Designing a minibinder against an enoyl-CoA hydratase-related protein

An arginine sat where a short strand of the target gave way to a long helix, at one end of the site we will follow. The target was an enoyl-CoA hydratase-related protein from Streptomyces antimycoticus, and its partner a 63-residue minibinder.

Target sequence: TAGDHAALIWPLLVGMAKTKYYVLTSEKLTGSEAERIGLVSLSVPREQVLPRALEVASQLGRGSQQALRFTKRALNAWLTNAVPQHELSSALEILDFAGADYAEARQAFREKRPVDFPSARTAGGPAN

Starting binder: DDDIRYRVVEFRKGGGRVIVVKITPDDDDDPDNAIYVVAIENDDDDDAFIFIDAKDDDDEVII

The predicted pose of the binder on its target:
Amino acid sequence: TAGDHAALIWPLLVGMAKTKYYVLTSEKLTGSEAERIGLVSLSVPREQVLPRALEVASQLGRGSQQALRFTKRALNAWLTNAVPQHELSSALEILDFAGADYAEARQAFREKRPVDFPSARTAGGPAN
Amino acid sequence: DDDIRYRVVEFRKGGGRVIVVKITPDDDDDPDNAIYVVAIENDDDDDAFIFIDAKDDDDEVII
């Protein structure tokens, strides 16, 4: 169950198909790929990140601060549409913590053994 | 024109460095009125990324 903030924002930024892929698989995403799919504004070599961030901030500082503030508030209004989704995700995460898979994860950690999630077992598979 | 204040904060988080440049009109501490330029480096990646105005209430950066 995805209970973090990615479920709130990613569909707006990259669409539902890519959101489901990355969130469910936990696949890592490089900075250049994140820019390509629209998850971040820019991807730059790490040694250039501070100069580029300062350049962007300087450009914003020369603009109309009232226009920027009002534009930010209007754009952020899109984010308020995700509040019901966040509440659902949080409630489902709580249910997940109460389930057998989470209990197995805790038990396997204590016993220093590989996890064997009950929900992943096939019907009629081996049981000890 | 109003004085524009720039503040740069750097800290480490999650195996990388986060750089936040906050742009506010002078004497306005309302975070809804500020603009943030956020840059994130990861120690495992030669690339870093920049985005605008993505900050959560716990000082966590969200995309």

All structures were computed, and every verdict on binding came from a prediction rather than a measurement.

That arginine was Arg46. At the start, the binder's fourth strand paired with target residues Ser41 to Val44, while its sheet covered the helix running from Arg46 to Gly61 and reached across to Lys72. Every substitution was made in the binder, and each design was built on and compared with the best so far, which we will call the reference.

The first design combined Ile23Met and Ala48Trp, and was expected to be a weaker binder. Ile23 had rested on target Ala57 and Leu60, while Ala48 had paired with the backbone of target Val44 and touched Val49. No reliable complex emerged. Tryptophan may have been too bulky for the paired strands, though the methionine could also have contributed. Both were dropped.

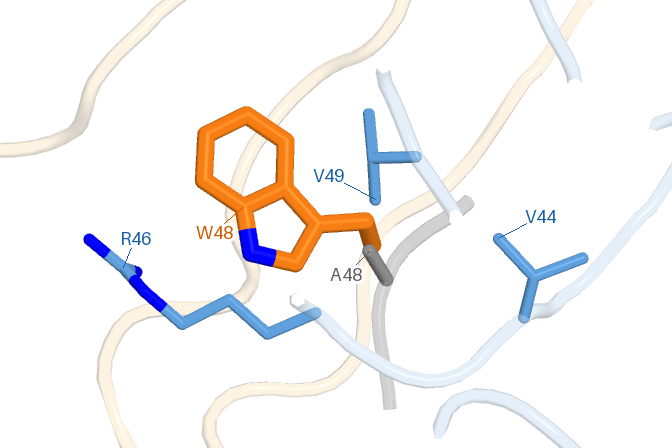
Ala48Trp near target Val44, Arg46 and Val49, with the old side chain gray, the new one orange and target residues blue. Only one of the repeated predictions is pictured each time, with dashes for its possible hydrogen bonds; the text follows the consensus of the predictions, so the two can differ.

Asp47Arg with Lys55Ala gave a design expected to bind more strongly, and it became the reference. Asp47, on the fourth strand, had only grazed the target. Arginine hydrogen-bonded to target Ser43, including its backbone, and lay against Val44. Loop position 55 had no lasting contact either way, so position 47 was the likelier source of the gain.

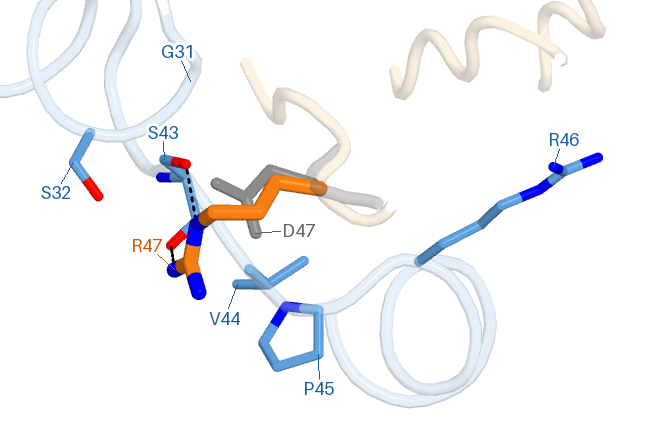
Asp47Arg beside target Ser43, Val44, Pro45 and Arg46.

Next came Val37Met and Glu41Val, expected to make a much weaker binder. On the third strand, Val37 had fitted against target Ala53, Val56 and Ala57, and Glu41 had formed a salt bridge with Arg46. The binder no longer found a dependable placement. Crowding of the helix, loss of the charge pair, or both could have been responsible. The reference stood.

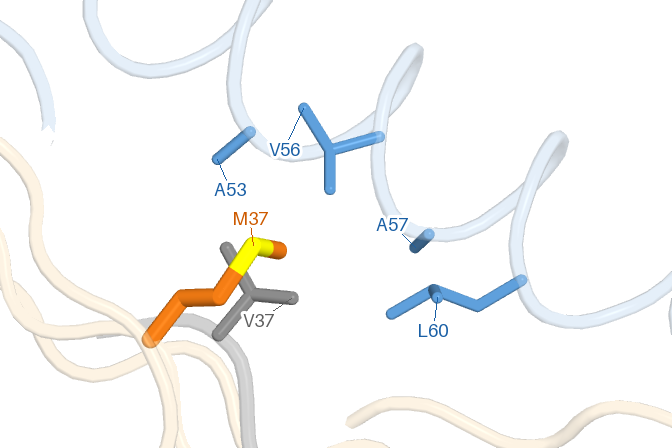
Val37Met facing target Ala53, Val56, Ala57 and Leu60.

With Ala48Gly and Asp57Ser, the expectation was a stronger binder, and both were kept. Glycine preserved the backbone pairing with target Val44 but gave up the contact with Val49, and the backbone of binder Asn42 gained a hydrogen bond to Arg46. Loop position 57 stayed clear of the target. Removing a methyl group perhaps let the strand settle more comfortably.

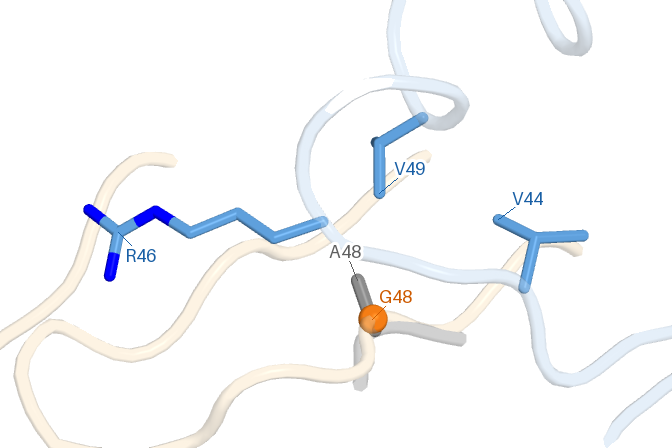
Ala48Gly near target Val44, Arg46 and Val49.

Val20Ile and Ala54Leu were expected to strengthen binding, and this design took over as the reference. Position 20 made no persistent contact in either form. Neither had Ala54, but leucine reached from that loop to target Lys72 and Leu75, and its backbone hydrogen-bonded to Asn76. Binder Ala55 and Asp56 also engaged Lys72. The added nonpolar surface plausibly anchored the loop, outweighing some packing lost along the fourth strand.

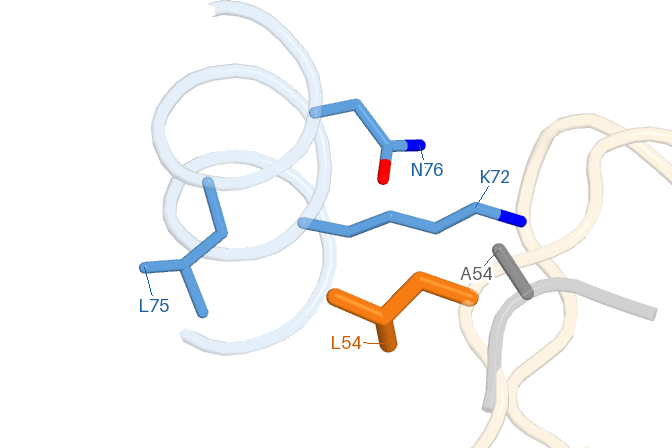
Ala54Leu beside target Lys72, Leu75 and Asn76.

Ile23Val with Asp46Pro left expected binding about the same, and neither was retained. The shorter valine kept target Ala57 but lost Leu60. Proline preserved its loop's backbone hydrogen bond with target Arg46, suggesting that the aspartate side chain was dispensable there.

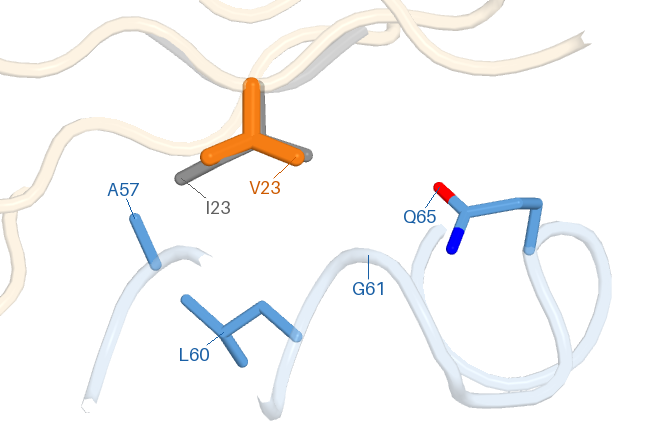
Ile23Val facing target Ala57, Leu60, Gly61 and Gln65.

The design carrying Asp44Tyr and Gly48Asn was expected to be a far weaker binder and was set aside. Tyrosine gave up the loop's salt bridge to target Lys28, and binder Arg47 now lay near that like charge. Asparagine kept the pairing with target Val44 but pressed against Arg46 and Val49. Poorer electrostatics and crowding were both plausible causes.

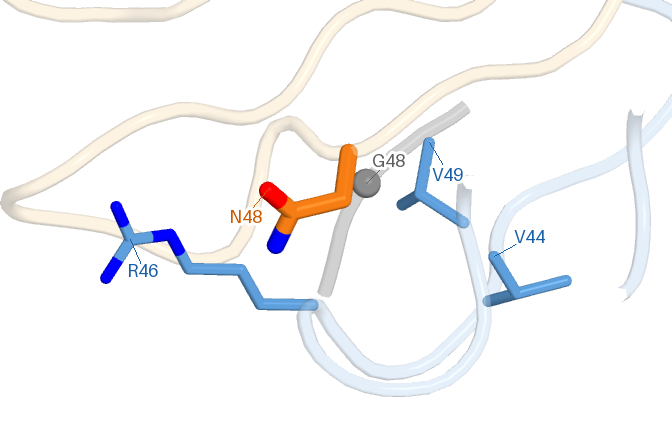
Gly48Asn near target Val44, Arg46 and Val49.

For Ile40Ala, Asp43Ala and Glu60Asp together, weaker binding was expected, so the reference stayed. Position 40 only brushed target Val49, and position 60 held no regular contact. Ala43 kept its backbone hydrogen bond to target Arg46 but lost the aspartate's salt bridge. That was the clearest direct loss, although trimming Ile40 might also have loosened the binder's sheet.

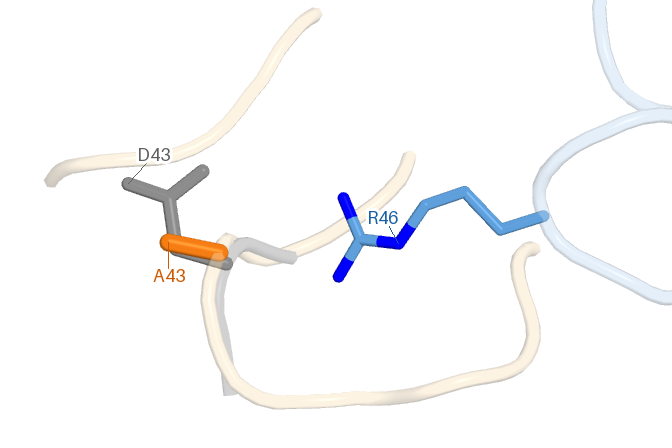
Asp43Ala beside target Arg46.

Ala39Leu plus Phe49Leu yielded what was expected to be a much weaker binder, and both were discarded. Ala39, on the third strand, had sat just at the edge of contact with target Val49 and Ala53, while Phe49 had leaned on Val40. With no trustworthy complex to inspect, we could only suspect that leucine at 39 lacked room.

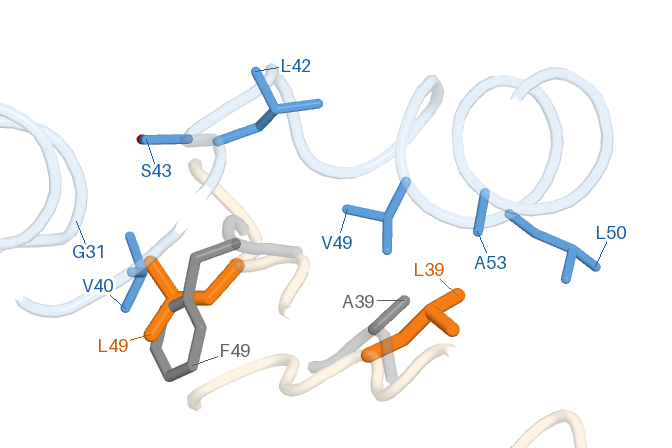
Phe49Leu and Ala39Leu, with target Val40, Leu42, Val49 and Ala53.

Ala39Val and Ile63Phe were expected to weaken binding greatly and were not kept. Valine now pressed on target Val49, while the terminal phenylalanine merely skimmed His5. Binder Tyr6 lost its hold on target Ala57 and Ser58. Added bulk at 39 may have displaced the sheet, which would fit the leucine result too, though neither was tested alone.

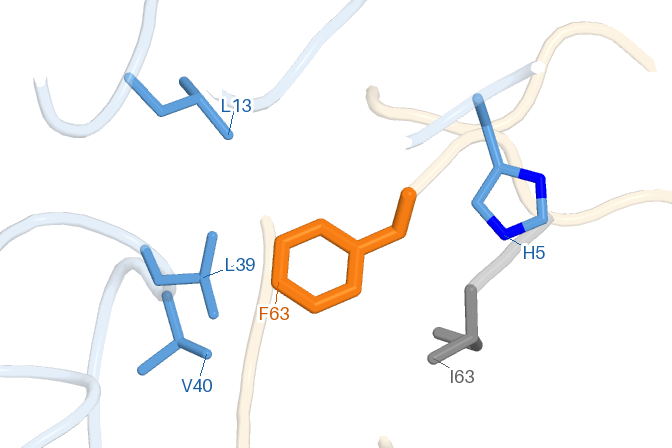
Ile63Phe near target His5, Leu13, Leu39 and Val40.

Asp32Ser with Arg47Asn was expected to be neither stronger nor weaker, leaving the reference in place. In its loop, Ser32 kept a backbone hydrogen bond to target Lys72 but lost the one to Arg73. Asn47 still bonded to target Ser43 and touched Val44, without reaching the Ser43 backbone. A positive charge at 47 therefore seemed unnecessary.

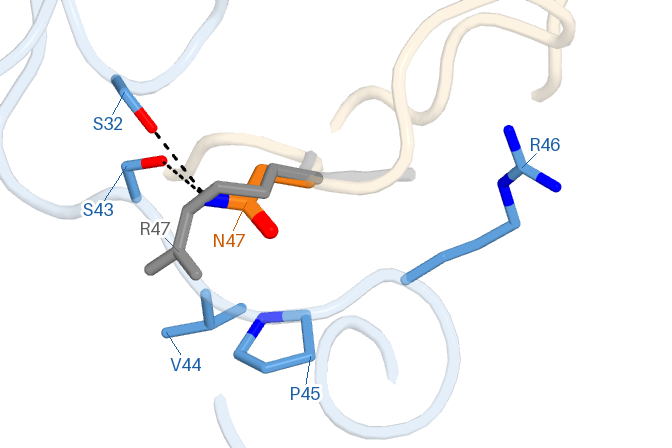
Arg47Asn beside target Ser32, Ser43, Val44 and Pro45.

Asp26Asn, Asp32Trp and Asp45Ser produced a binder of similar expected strength, and none was carried forward. Position 26 remained off the target. Trp32 kept both backbone bonds and added packing on target Arg73, while Ser45 lost a hydrogen bond to the backbone of target Gly31. These loop changes either mattered little or offset each other.

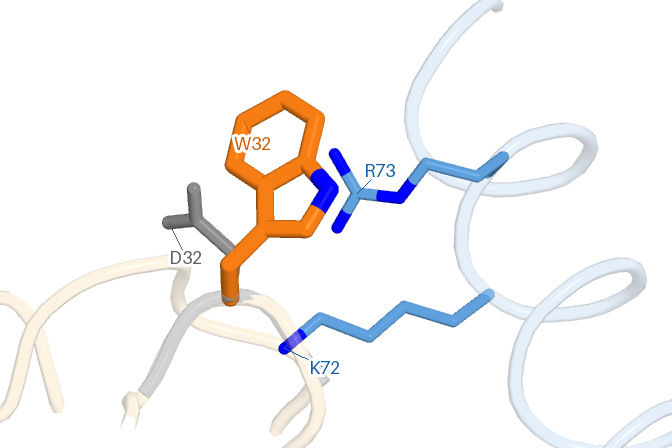
Asp32Trp beside target Lys72 and Arg73.

From Ile23Met, Asp45Arg and Ile50Leu came a design expected to bind far more weakly, which was dropped. Met23 touched the same target residues as isoleucine. Arg45 lost the bond to target Gly31 and put positive charge near Arg46. Leu50 kept its strand pairing and packing and added target Val44, but binder Asn42 let go of Arg46. Repulsion or a shifted fit could have been at work; the contacts did not single out a cause.

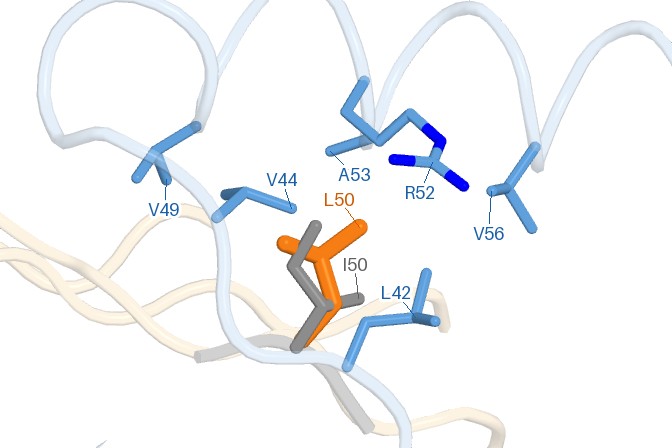
Ile50Leu among target Leu42, Val44, Arg52 and Ala53.

Ile4Val, Lys13Arg and Phe49Val made a design expected to be a stronger binder, and it became the reference. On the first strand, Ile4 had by then drifted out of contact, whereas valine met target Gly61 and Gln65. Position 13 stayed uninvolved. Binder Val49 kept target Val40 and added Gly31. Compact, strand-favoring valines may have seated the sheet better, though their separate contributions were unknown.

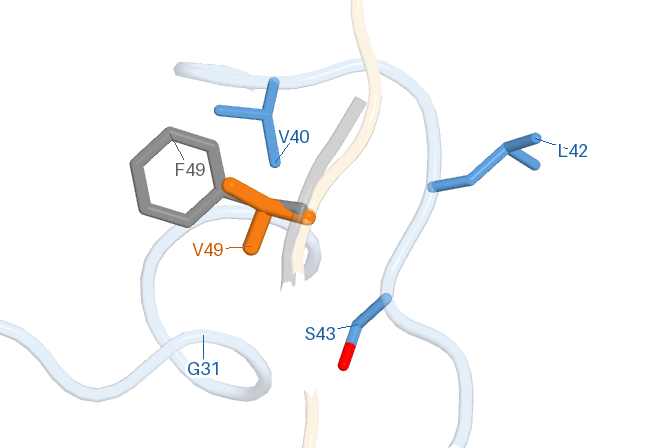
Phe49Val near target Gly31, Val40, Leu42 and Ser43.

Expected binding hardly moved with Val21Ile and Arg47Val, so the reference held. On the second strand, Ile21 added target Ala53 and Leu54 to its contact with Ala57. Val47 exchanged hydrogen bonds for packing on target Gly31 and Ser43. Unless these effects cancelled, the earlier gain at 47 may have owed more to removing aspartate than to adding arginine.

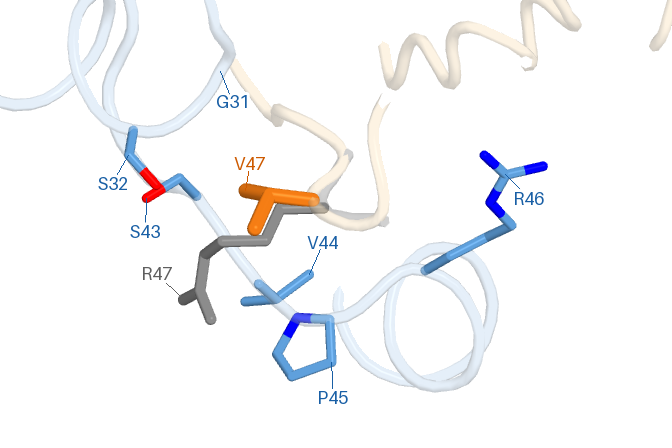
Arg47Val beside target Gly31, Ser43, Val44 and Pro45.

Gly48Ser and Glu60Lys were expected to give a far weaker binder and were left behind. Serine kept the pairing with target Val44 and touched Val49, while Lys60 lost a faint contact with His5. The contacts explained little of so large a drop, but once again a side chain at 48 accompanied a poorer prediction than glycine.

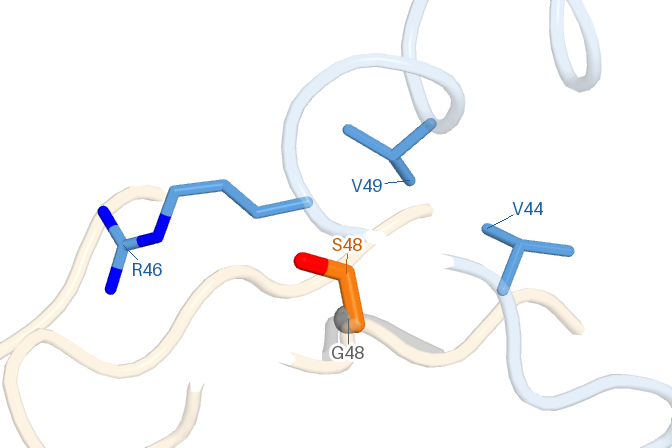
Gly48Ser near target Val44, Arg46 and Val49.

With Tyr6Met, Ile50Val and Phe51Leu, a weaker binder was expected, and the reference remained. Met6 kept target Ala57 but lost Ser58 and Gly61. Val50 kept its strand pairing and target Leu42 but fell short of Arg52 and Ala53, while Leu51 still touched Val40. Binder Leu54 also lost its contacts. Thinner coverage of the target's helices was a reasonable explanation.

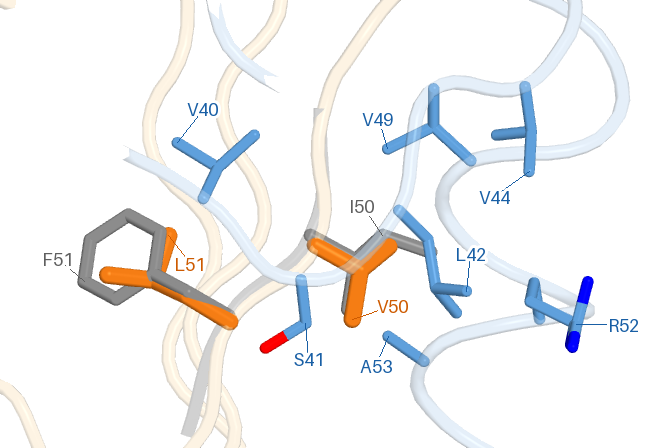
Ile50Val and Phe51Leu, with target Val40, Leu42, Arg52 and Ala53.

The best design overall was thus the fourteenth, expected to be a far stronger binder than the start. It carried Ile4Val, Lys13Arg, Val20Ile, Asp47Arg, Ala48Gly, Phe49Val, Ala54Leu, Lys55Ala and Asp57Ser.

Final binder: DDDVRYRVVEFRRGGGRVIIVKITPDDDDDPDNAIYVVAIENDDDDRGVIFIDLADSDDEVII

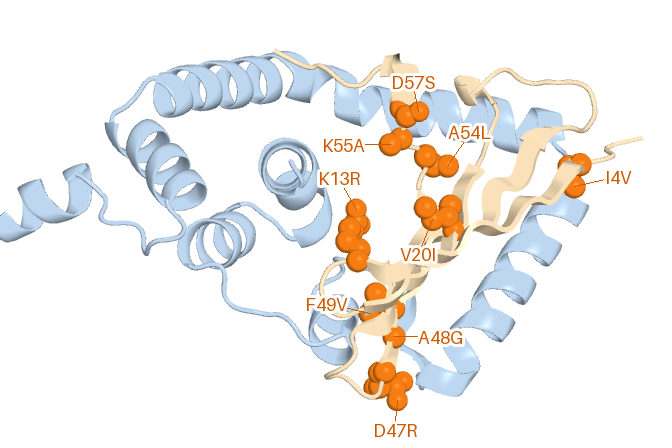
The final complex, with the target pale blue, the binder pale orange and side chains changed from the start as orange spheres.

So what did this target want? Substitutions always came in groups, so each preference was an inference. The predictions favored a strand paired with target Ser41 to Val44, carrying glycine at binder position 48, valine at 49 and isoleucine at 50. Over the long helix they favored aromatic Tyr6, branched nonpolar residues at 4, 21, 23 and 37, and a small alanine at 39. Leucine at 54 suited the patch formed by target Lys72 and Leu75.

Near target Arg46 and Lys28, the predictions favored keeping the binder's acidic Glu41, Asp43 and Asp44, while positions 32 and 47 tolerated varied side chains. They argued against added bulk at 37, 39 or 48, reshaping Ile50, and placing positive charge at 45, beside the arginine where we began.